Client: The target is a coil-containing protein from an unclassified Caudoviricetes virus.

Target sequence, possibly a single domain: MKIIEGRIVKPVPLEELKGGDVFLFENDYYMKTIGFVKDVGHLGVVNLETGDRFEMLRSEQVVPVEAELHIK

Starting nanobody: QVQLVESGGGSVQAGGSLRLSCAASGNTDSIYVMGWFRQAPGKEREGVAALYTGSGRTYYADSVKGRFTVSLDNAKNTVYLQMNSLKPEDTALYYCAAARRPILGFIRRPETADYWGQGTQVTVSA

A model of the two together, with the target as the first chain:
Amino acid sequence: MKIIEGRIVKPVPLEELKGGDVFLFENDYYMKTIGFVKDVGHLGVVNLETGDRFEMLRSEQVVPVEAELHIK
Amino acid sequence: QVQLVESGGGSVQAGGSLRLSCAASGNTDSIYVMGWFRQAPGKEREGVAALYTGSGRTYYADSVKGRFTVSLDNAKNTVYLQMNSLKPEDTALYYCAAARRPILGFIRRPETADYWGQGTQVTVSA
Repeated sequence: MKIIEGRIVKPVPLEELKGGDVFLFENDYYMKTIGFVKDVGHLGVVNLETGDRFEMLRSEQVVPVEAELHIK
Repeated sequence: QVQLVESGGGSVQAGGSLRLSCAASGNTDSIYVMGWFRQAPGKEREGVAALYTGSGRTYYADSVKGRFTVSLDNAKNTVYLQMNSLKPEDTALYYCAAARRPILGFIRRPETADYWGQGTQVTVSA
């Protein structure tokens, strides 16, 4: 999967993104996942380069990016 | 419930090596990340290294990259910290910690740890 970074905007809380939105955090690209995380206050994300799933605080500041998925 | 027990601390001269162990017991299937933190006298506790149990990925503080290696022995439910090329500034009380969530940036978020060991002292003399 290739990610082509578009416009960079200022950081926003993770909870403001929609499921499937791509964002930059600490030099890696992530996607916000849809679904109920069991404990309140956290949201699910996946690292787009590794496939690793993590949880982040819903208030965590992330940089939204416009991204394209290129299928060969 | 999970119990963490550290061992392997001690004294060594600069340039030496130590291997710390953290044995986990109890409901260990609920652990998604395990890691090492340290606290030197008069300093804040800082993260050192972490291993995510699902992916096997490891993360390190910049100050220890290339010198320390974290690993997991699933058969023994034991995480290790191999510490090479030790420096006096590595002197600290080292704690094992674990979380029931795959917390992104675990070594920077000690408040997210669900379980802590009692700590093992590492002292590095010049």

Consultant: All structures and effects discussed here are a model's predictions, plausible but unverified by measurement.

Client: Numbering sequentially along the nanobody, what does Y52G+R57K+R101Y+I103F do to affinity for the target?

Consultant: It sharply reduces predicted affinity, so the starting design remains the incumbent. The edits remove Tyr52's ring from the target's Phe54 and replace two arginines: Arg57, paired with the target's Asp52, and Arg101, paired with its Asp39 and Glu55. No reliable complex emerges, and the blame cannot be divided.

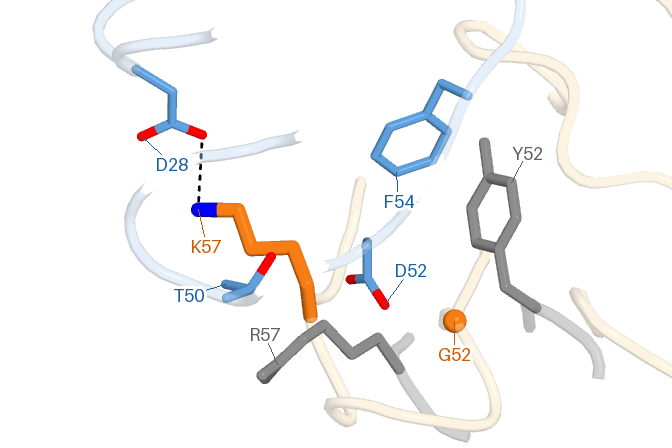
R57K and Y52G near the target's Asp52 and Phe54, with old side chains gray, new ones orange and target residues blue. Here and below, any dashes link polar atoms that lie close in one sampled model; the description keeps to bonds found in a majority of the models.

Client: With P102K, does the binder become less sticky?

Consultant: No, it is predicted to be stickier and becomes the incumbent. In CDR3, Lys102 keeps proline's contact with the target's Phe54 and its backbone hydrogen bond to Glu55. The long, positive side chain adds a salt bridge to the target's Asp52 and a hydrogen bond to the Arg53 backbone, which probably explains the gain.

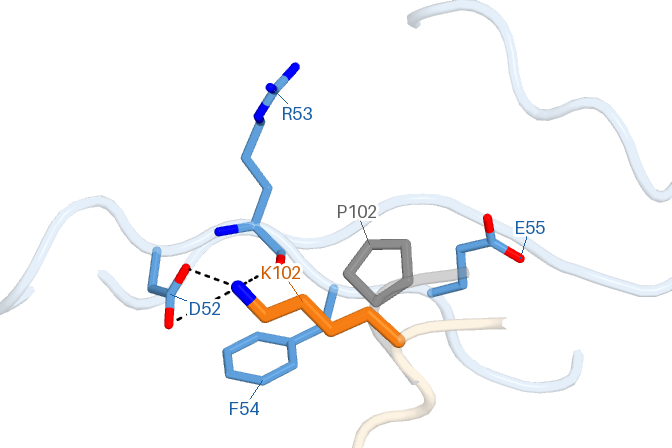
P102K with the target's Asp52, Arg53, Phe54 and Glu55.

Client: What does Y59W+L104G+G105K+R109G do to the binder's affinity?

Consultant: Predicted affinity falls steeply, and the placement becomes uncertain. The incumbent's Leu104 nestles against the target's Phe25, Tyr30, Phe54 and Met56, while Arg109 pairs with its Glu60. Glycines supply neither side chain, a likely cost, though the other edits may contribute.

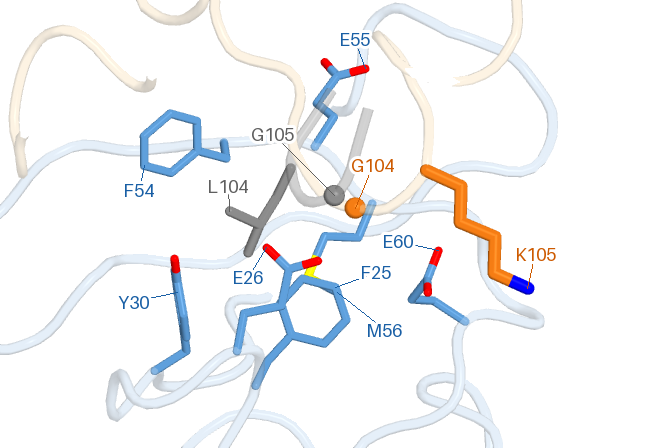
L104G and G105K near the target's Phe25, Glu26, Tyr30 and Met56.

Client: How does R109F affect affinity?

Consultant: It reduces predicted affinity. Phenylalanine still touches the target's Leu57 and Glu60 but cannot form arginine's salt bridge, and the binder's Glu111 and Thr112 lose contact with Leu57. Charge seems to matter more here than bulk.

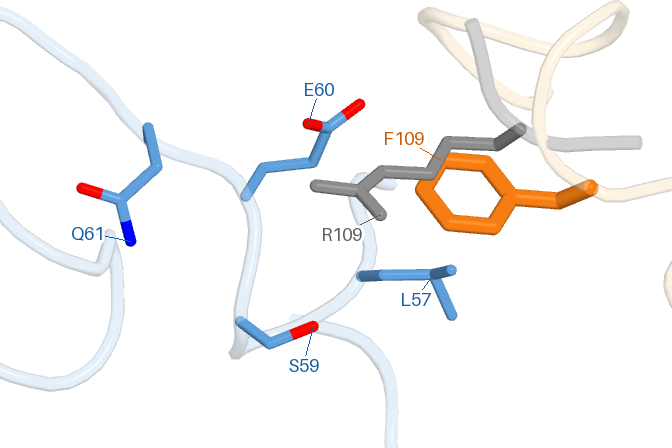
R109F with the target's Leu57 and Glu60.

Client: Is the S55H+I103A+R109L variant less sticky?

Consultant: Yes, far less in the prediction, with no dependable binding arrangement. Ser55 and Ile103 only graze the target, so the clearest loss is again Arg109's salt bridge to the target's Glu60, though it may not explain the whole drop.

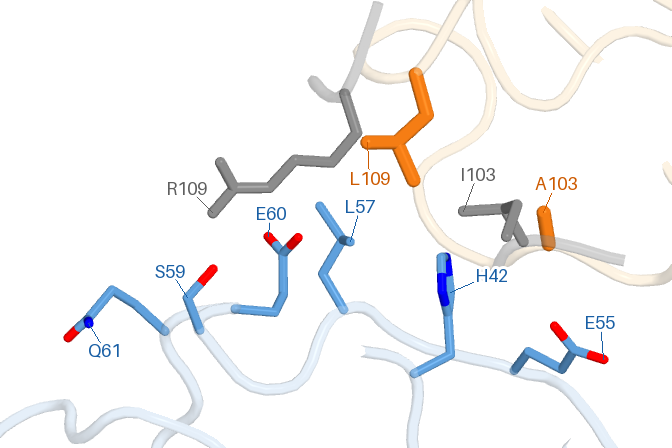
R109L and I103A near the target's His42, Glu55, Leu57 and Glu60.

Client: What does K102R+I103L+L104P+R109S do to the binder's affinity?

Consultant: It greatly lowers predicted affinity, leaving no trustworthy complex. Proline lacks a backbone NH and could disrupt Leu104's main-chain bond with the target's Glu55, while serine gives up the charge at 109. The two conservative edits cannot be judged in this company.

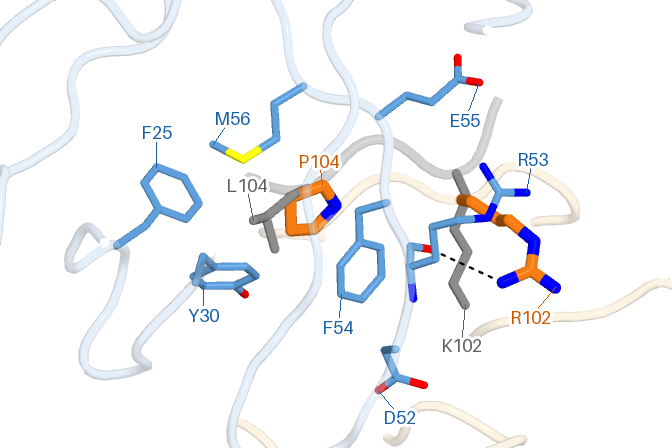
L104P and K102R near the target's Asp52, Phe54, Glu55 and Met56.

Client: What happens to affinity with K102I?

Consultant: Predicted affinity drops. Isoleucine retains the contact with the target's Phe54 and the backbone bond to Glu55, but loses the links to Asp52 and Arg53. Proline lacks those too, suggesting that lysine's charged tip is what helps.

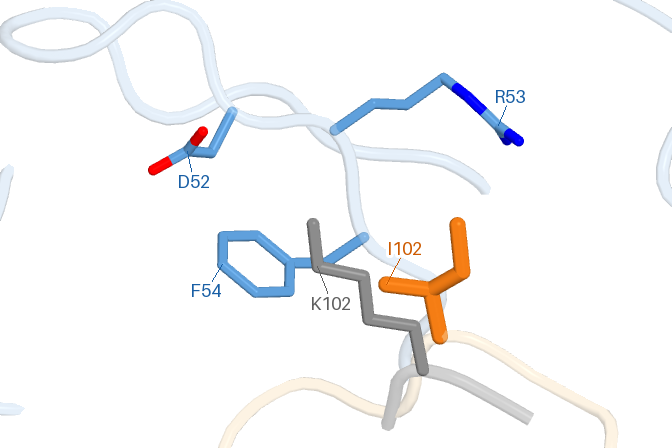
K102I with the target's Asp52, Arg53 and Phe54.

Client: Does S55Y+I103R+L104F make the binder less sticky?

Consultant: Yes, it is predicted to be much less sticky, and the model cannot place it convincingly. Phenylalanine may fit poorly where Leu104 meets the target's aromatic rings and Met56, but two lightly engaged positions also grow larger, so the cause stays open.

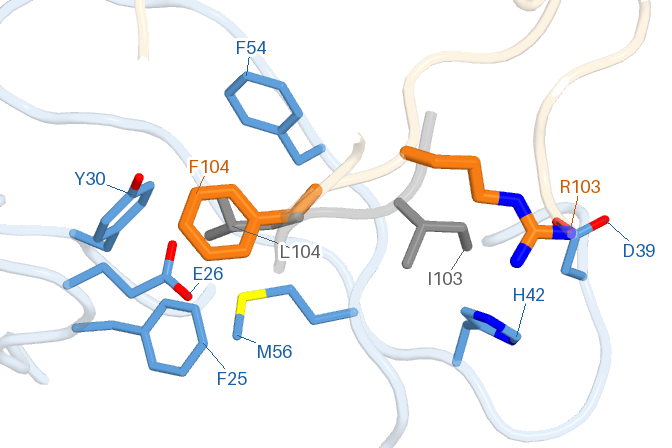
L104F and I103R near the target's Phe25, Tyr30, His42 and Met56.

Client: What does R101S+K102W+R108Y do to the binder's affinity?

Consultant: Predicted affinity plunges, and no clear binding geometry remains. Three positive charges vanish opposite an acidic surface, including Lys102's link to the target's Asp52. Serine also offers less than Arg101 to the target's His42 and Glu55. Any of these could contribute.

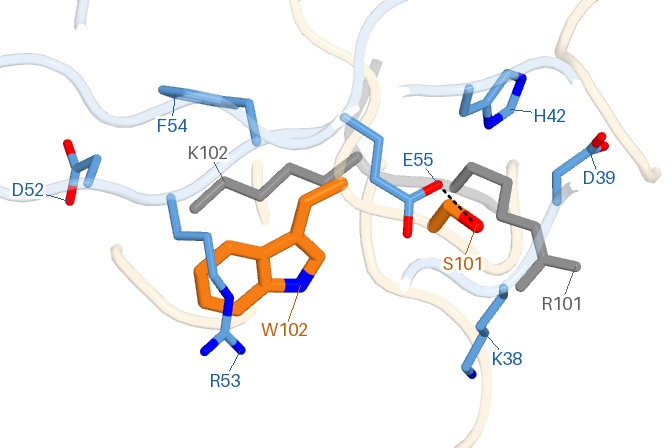
K102W and R101S near the target's His42, Asp52 and Glu55.

Client: How does R100T+R101V+L104R change affinity?

Consultant: It raises predicted affinity, making this candidate the incumbent. Thr100 gains a backbone hydrogen bond to the target's Lys38, which Val101 also touches, and Ile103 settles against the target's His42, Glu55 and Met56. Arg104 keeps leucine's contacts, presumably through its hydrocarbon stem, and adds a salt bridge to the target's Glu26 and a hydrogen bond to Tyr30. No single edit can claim the gain.

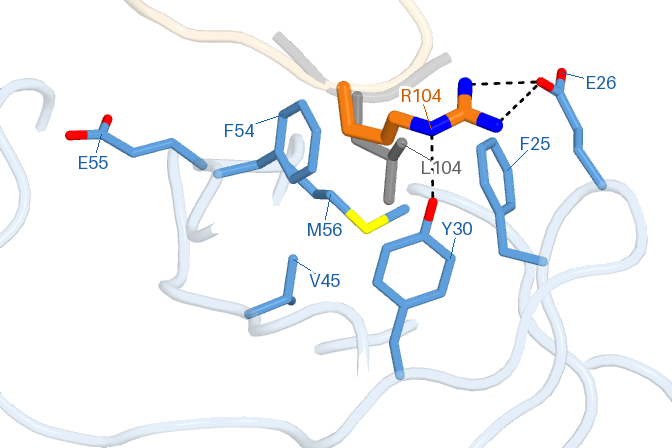
L104R with the target's Phe25, Glu26, Tyr30, Phe54 and Met56.

Client: With Y52F+I103K+R104V+T112M, is the binder less sticky?

Consultant: Yes, the predicted loss is large, with no settled complex. Valine cannot make Arg104's polar links to the target's Glu26 and Tyr30, and lysine puts a charge where Ile103 lies against the target's Met56. Both are plausible costs, but neither is isolated.

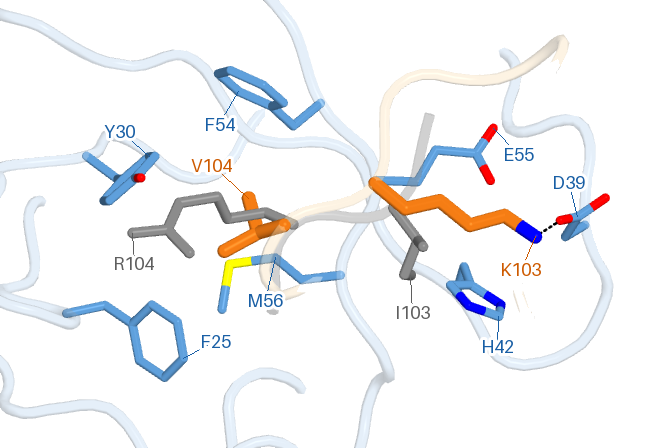
R104V and I103K near the target's Phe25, Tyr30, His42 and Met56.

Client: What does Y59R do to the binder's affinity?

Consultant: It lowers predicted affinity. In CDR2, Tyr59 only brushes the target's Asp28, Tyr30 and Phe54, whereas arginine forms a salt bridge with Asp28. The contacts don't explain the loss.

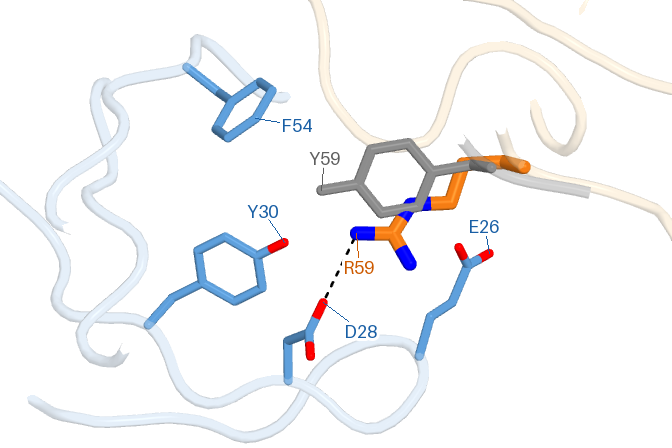
Y59R with the target's Glu26, Asp28, Tyr30 and Phe54.

Client: What is the effect of T112Y on affinity?

Consultant: Predicted affinity rises, and this becomes the incumbent. Thr112 rests against the target's Leu57, while the longer tyrosine reaches its Glu60 with a hydrogen bond. A hydroxyl suits that carboxylate, which probably accounts for the gain.

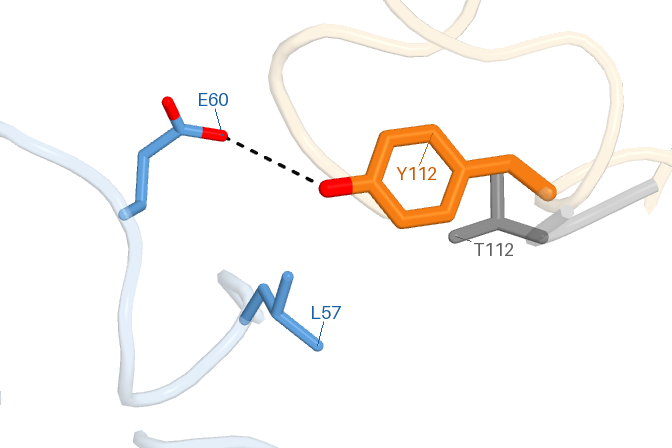
T112Y with the target's Leu57 and Glu60.

Client: Does T28I+R57L+Y59R+R104L leave the binder less sticky?

Consultant: No, it is predicted to be stickier and takes over as the incumbent. Position 28, in CDR1, stays clear of the target. The binder's Arg57 only skims the target's Thr50, whereas leucine there meets Phe54. Leu104 keeps the hydrophobic contacts but relinquishes the target's Glu26 and Tyr30 hydrogen-bonding partners to Arg59, which also pairs with Asp28. Perhaps Arg59 helps only when Arg104 isn't competing for them, though the edits are not separated.

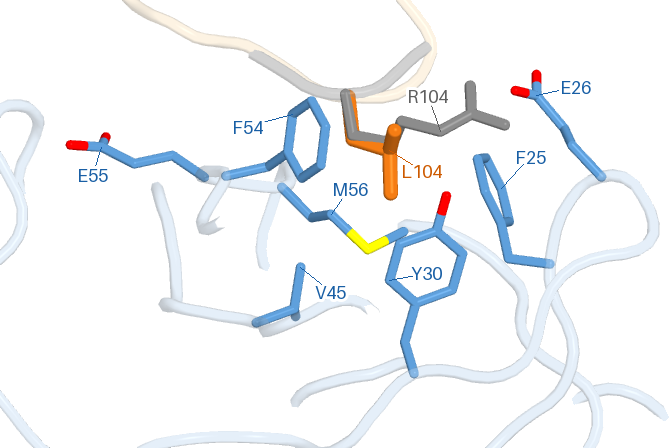
R104L with the target's Phe25, Glu26, Tyr30, Phe54 and Met56.

Client: What does R59Y+K102P+G105N do to the binder's affinity?

Consultant: It lowers predicted affinity drastically, and the placement is unreliable. Two reversions remove Arg59's salt bridges to the target's Glu26 and Asp28, and Lys102's to Asp52. Asparagine may also crowd the spot where Gly105 passes the target's Phe25.

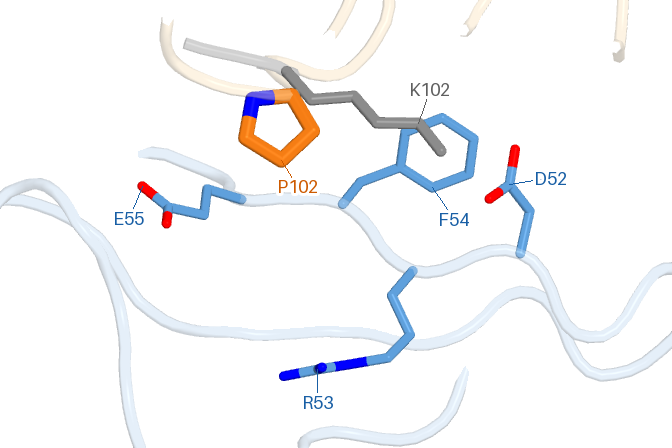
K102P near the target's Asp52, Arg53, Phe54 and Glu55.

Client: What does L104H do to affinity?

Consultant: It severely reduces predicted affinity, and this edit alone leaves no credible complex. The target's Phe25, Tyr30, Phe54 and Met56 accommodate leucine or arginine, both with flexible hydrocarbon portions. Histidine's rigid, polar ring probably suits them poorly.

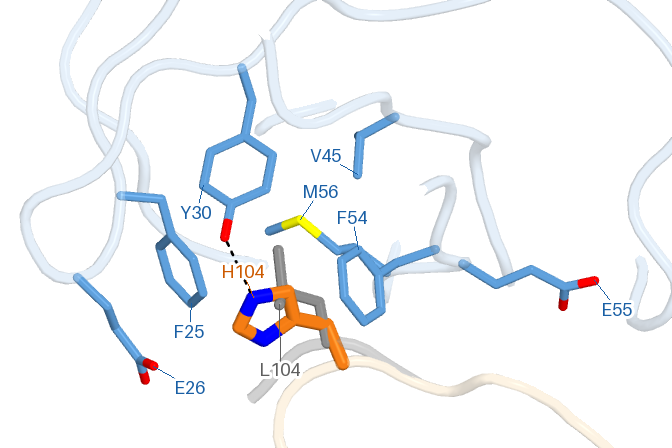
L104H near the target's Phe25, Tyr30, Phe54 and Met56.

Client: Which design comes out best overall?

Consultant: The incumbent carrying T28I+R57L+Y59R+R100T+R101V+P102K+T112Y. It is predicted to bind far better than the start, with a confidently modelled interface.

Final sequence: QVQLVESGGGSVQAGGSLRLSCAASGNIDSIYVMGWFRQAPGKEREGVAALYTGSGLTRYADSVKGRFTVSLDNAKNTVYLQMNSLKPEDTALYYCAAATVKILGFIRRPEYADYWGQGTQVTVSA

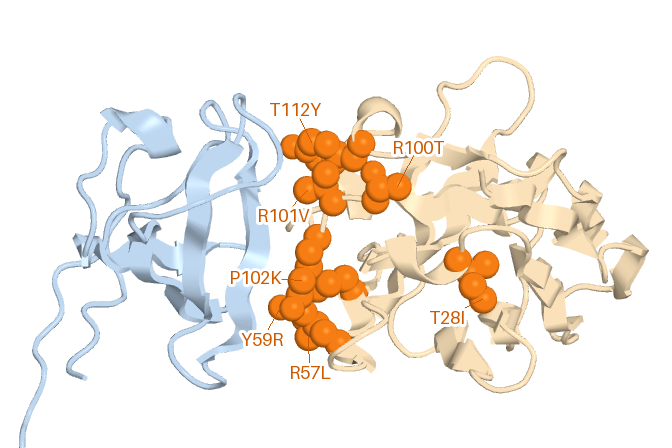
The final complex, with the target pale blue, the binder pale orange and side chains differing from the start as orange spheres.

Client: What does this target want from a binder?

Consultant: The predictions favor a hydrophobic center ringed by positive charges. Binder positions 102 and 104 form backbone bonds with the target's Glu55, and Leu104 sits against its Phe25, Tyr30, Phe54 and Met56. The binder's Tyr52 and Leu57 also cover Phe54, while Ile103 meets the target's His42 and Met56.

Around that center, they favor Lys102 for the target's Asp52, Arg108 for its Glu26 and Glu60, and Arg109 and Tyr112 for Glu60. Arg59 serves the target's Glu26 and Asp28 in the design with Leu104.

They argue against histidine at 104, hydrophobic replacements for the charges at 102 and 109, and adding Arg59 alone beside Arg104. Glycine, proline, valine and phenylalanine at 104 are suspect too, though they fare badly only in combination with other edits.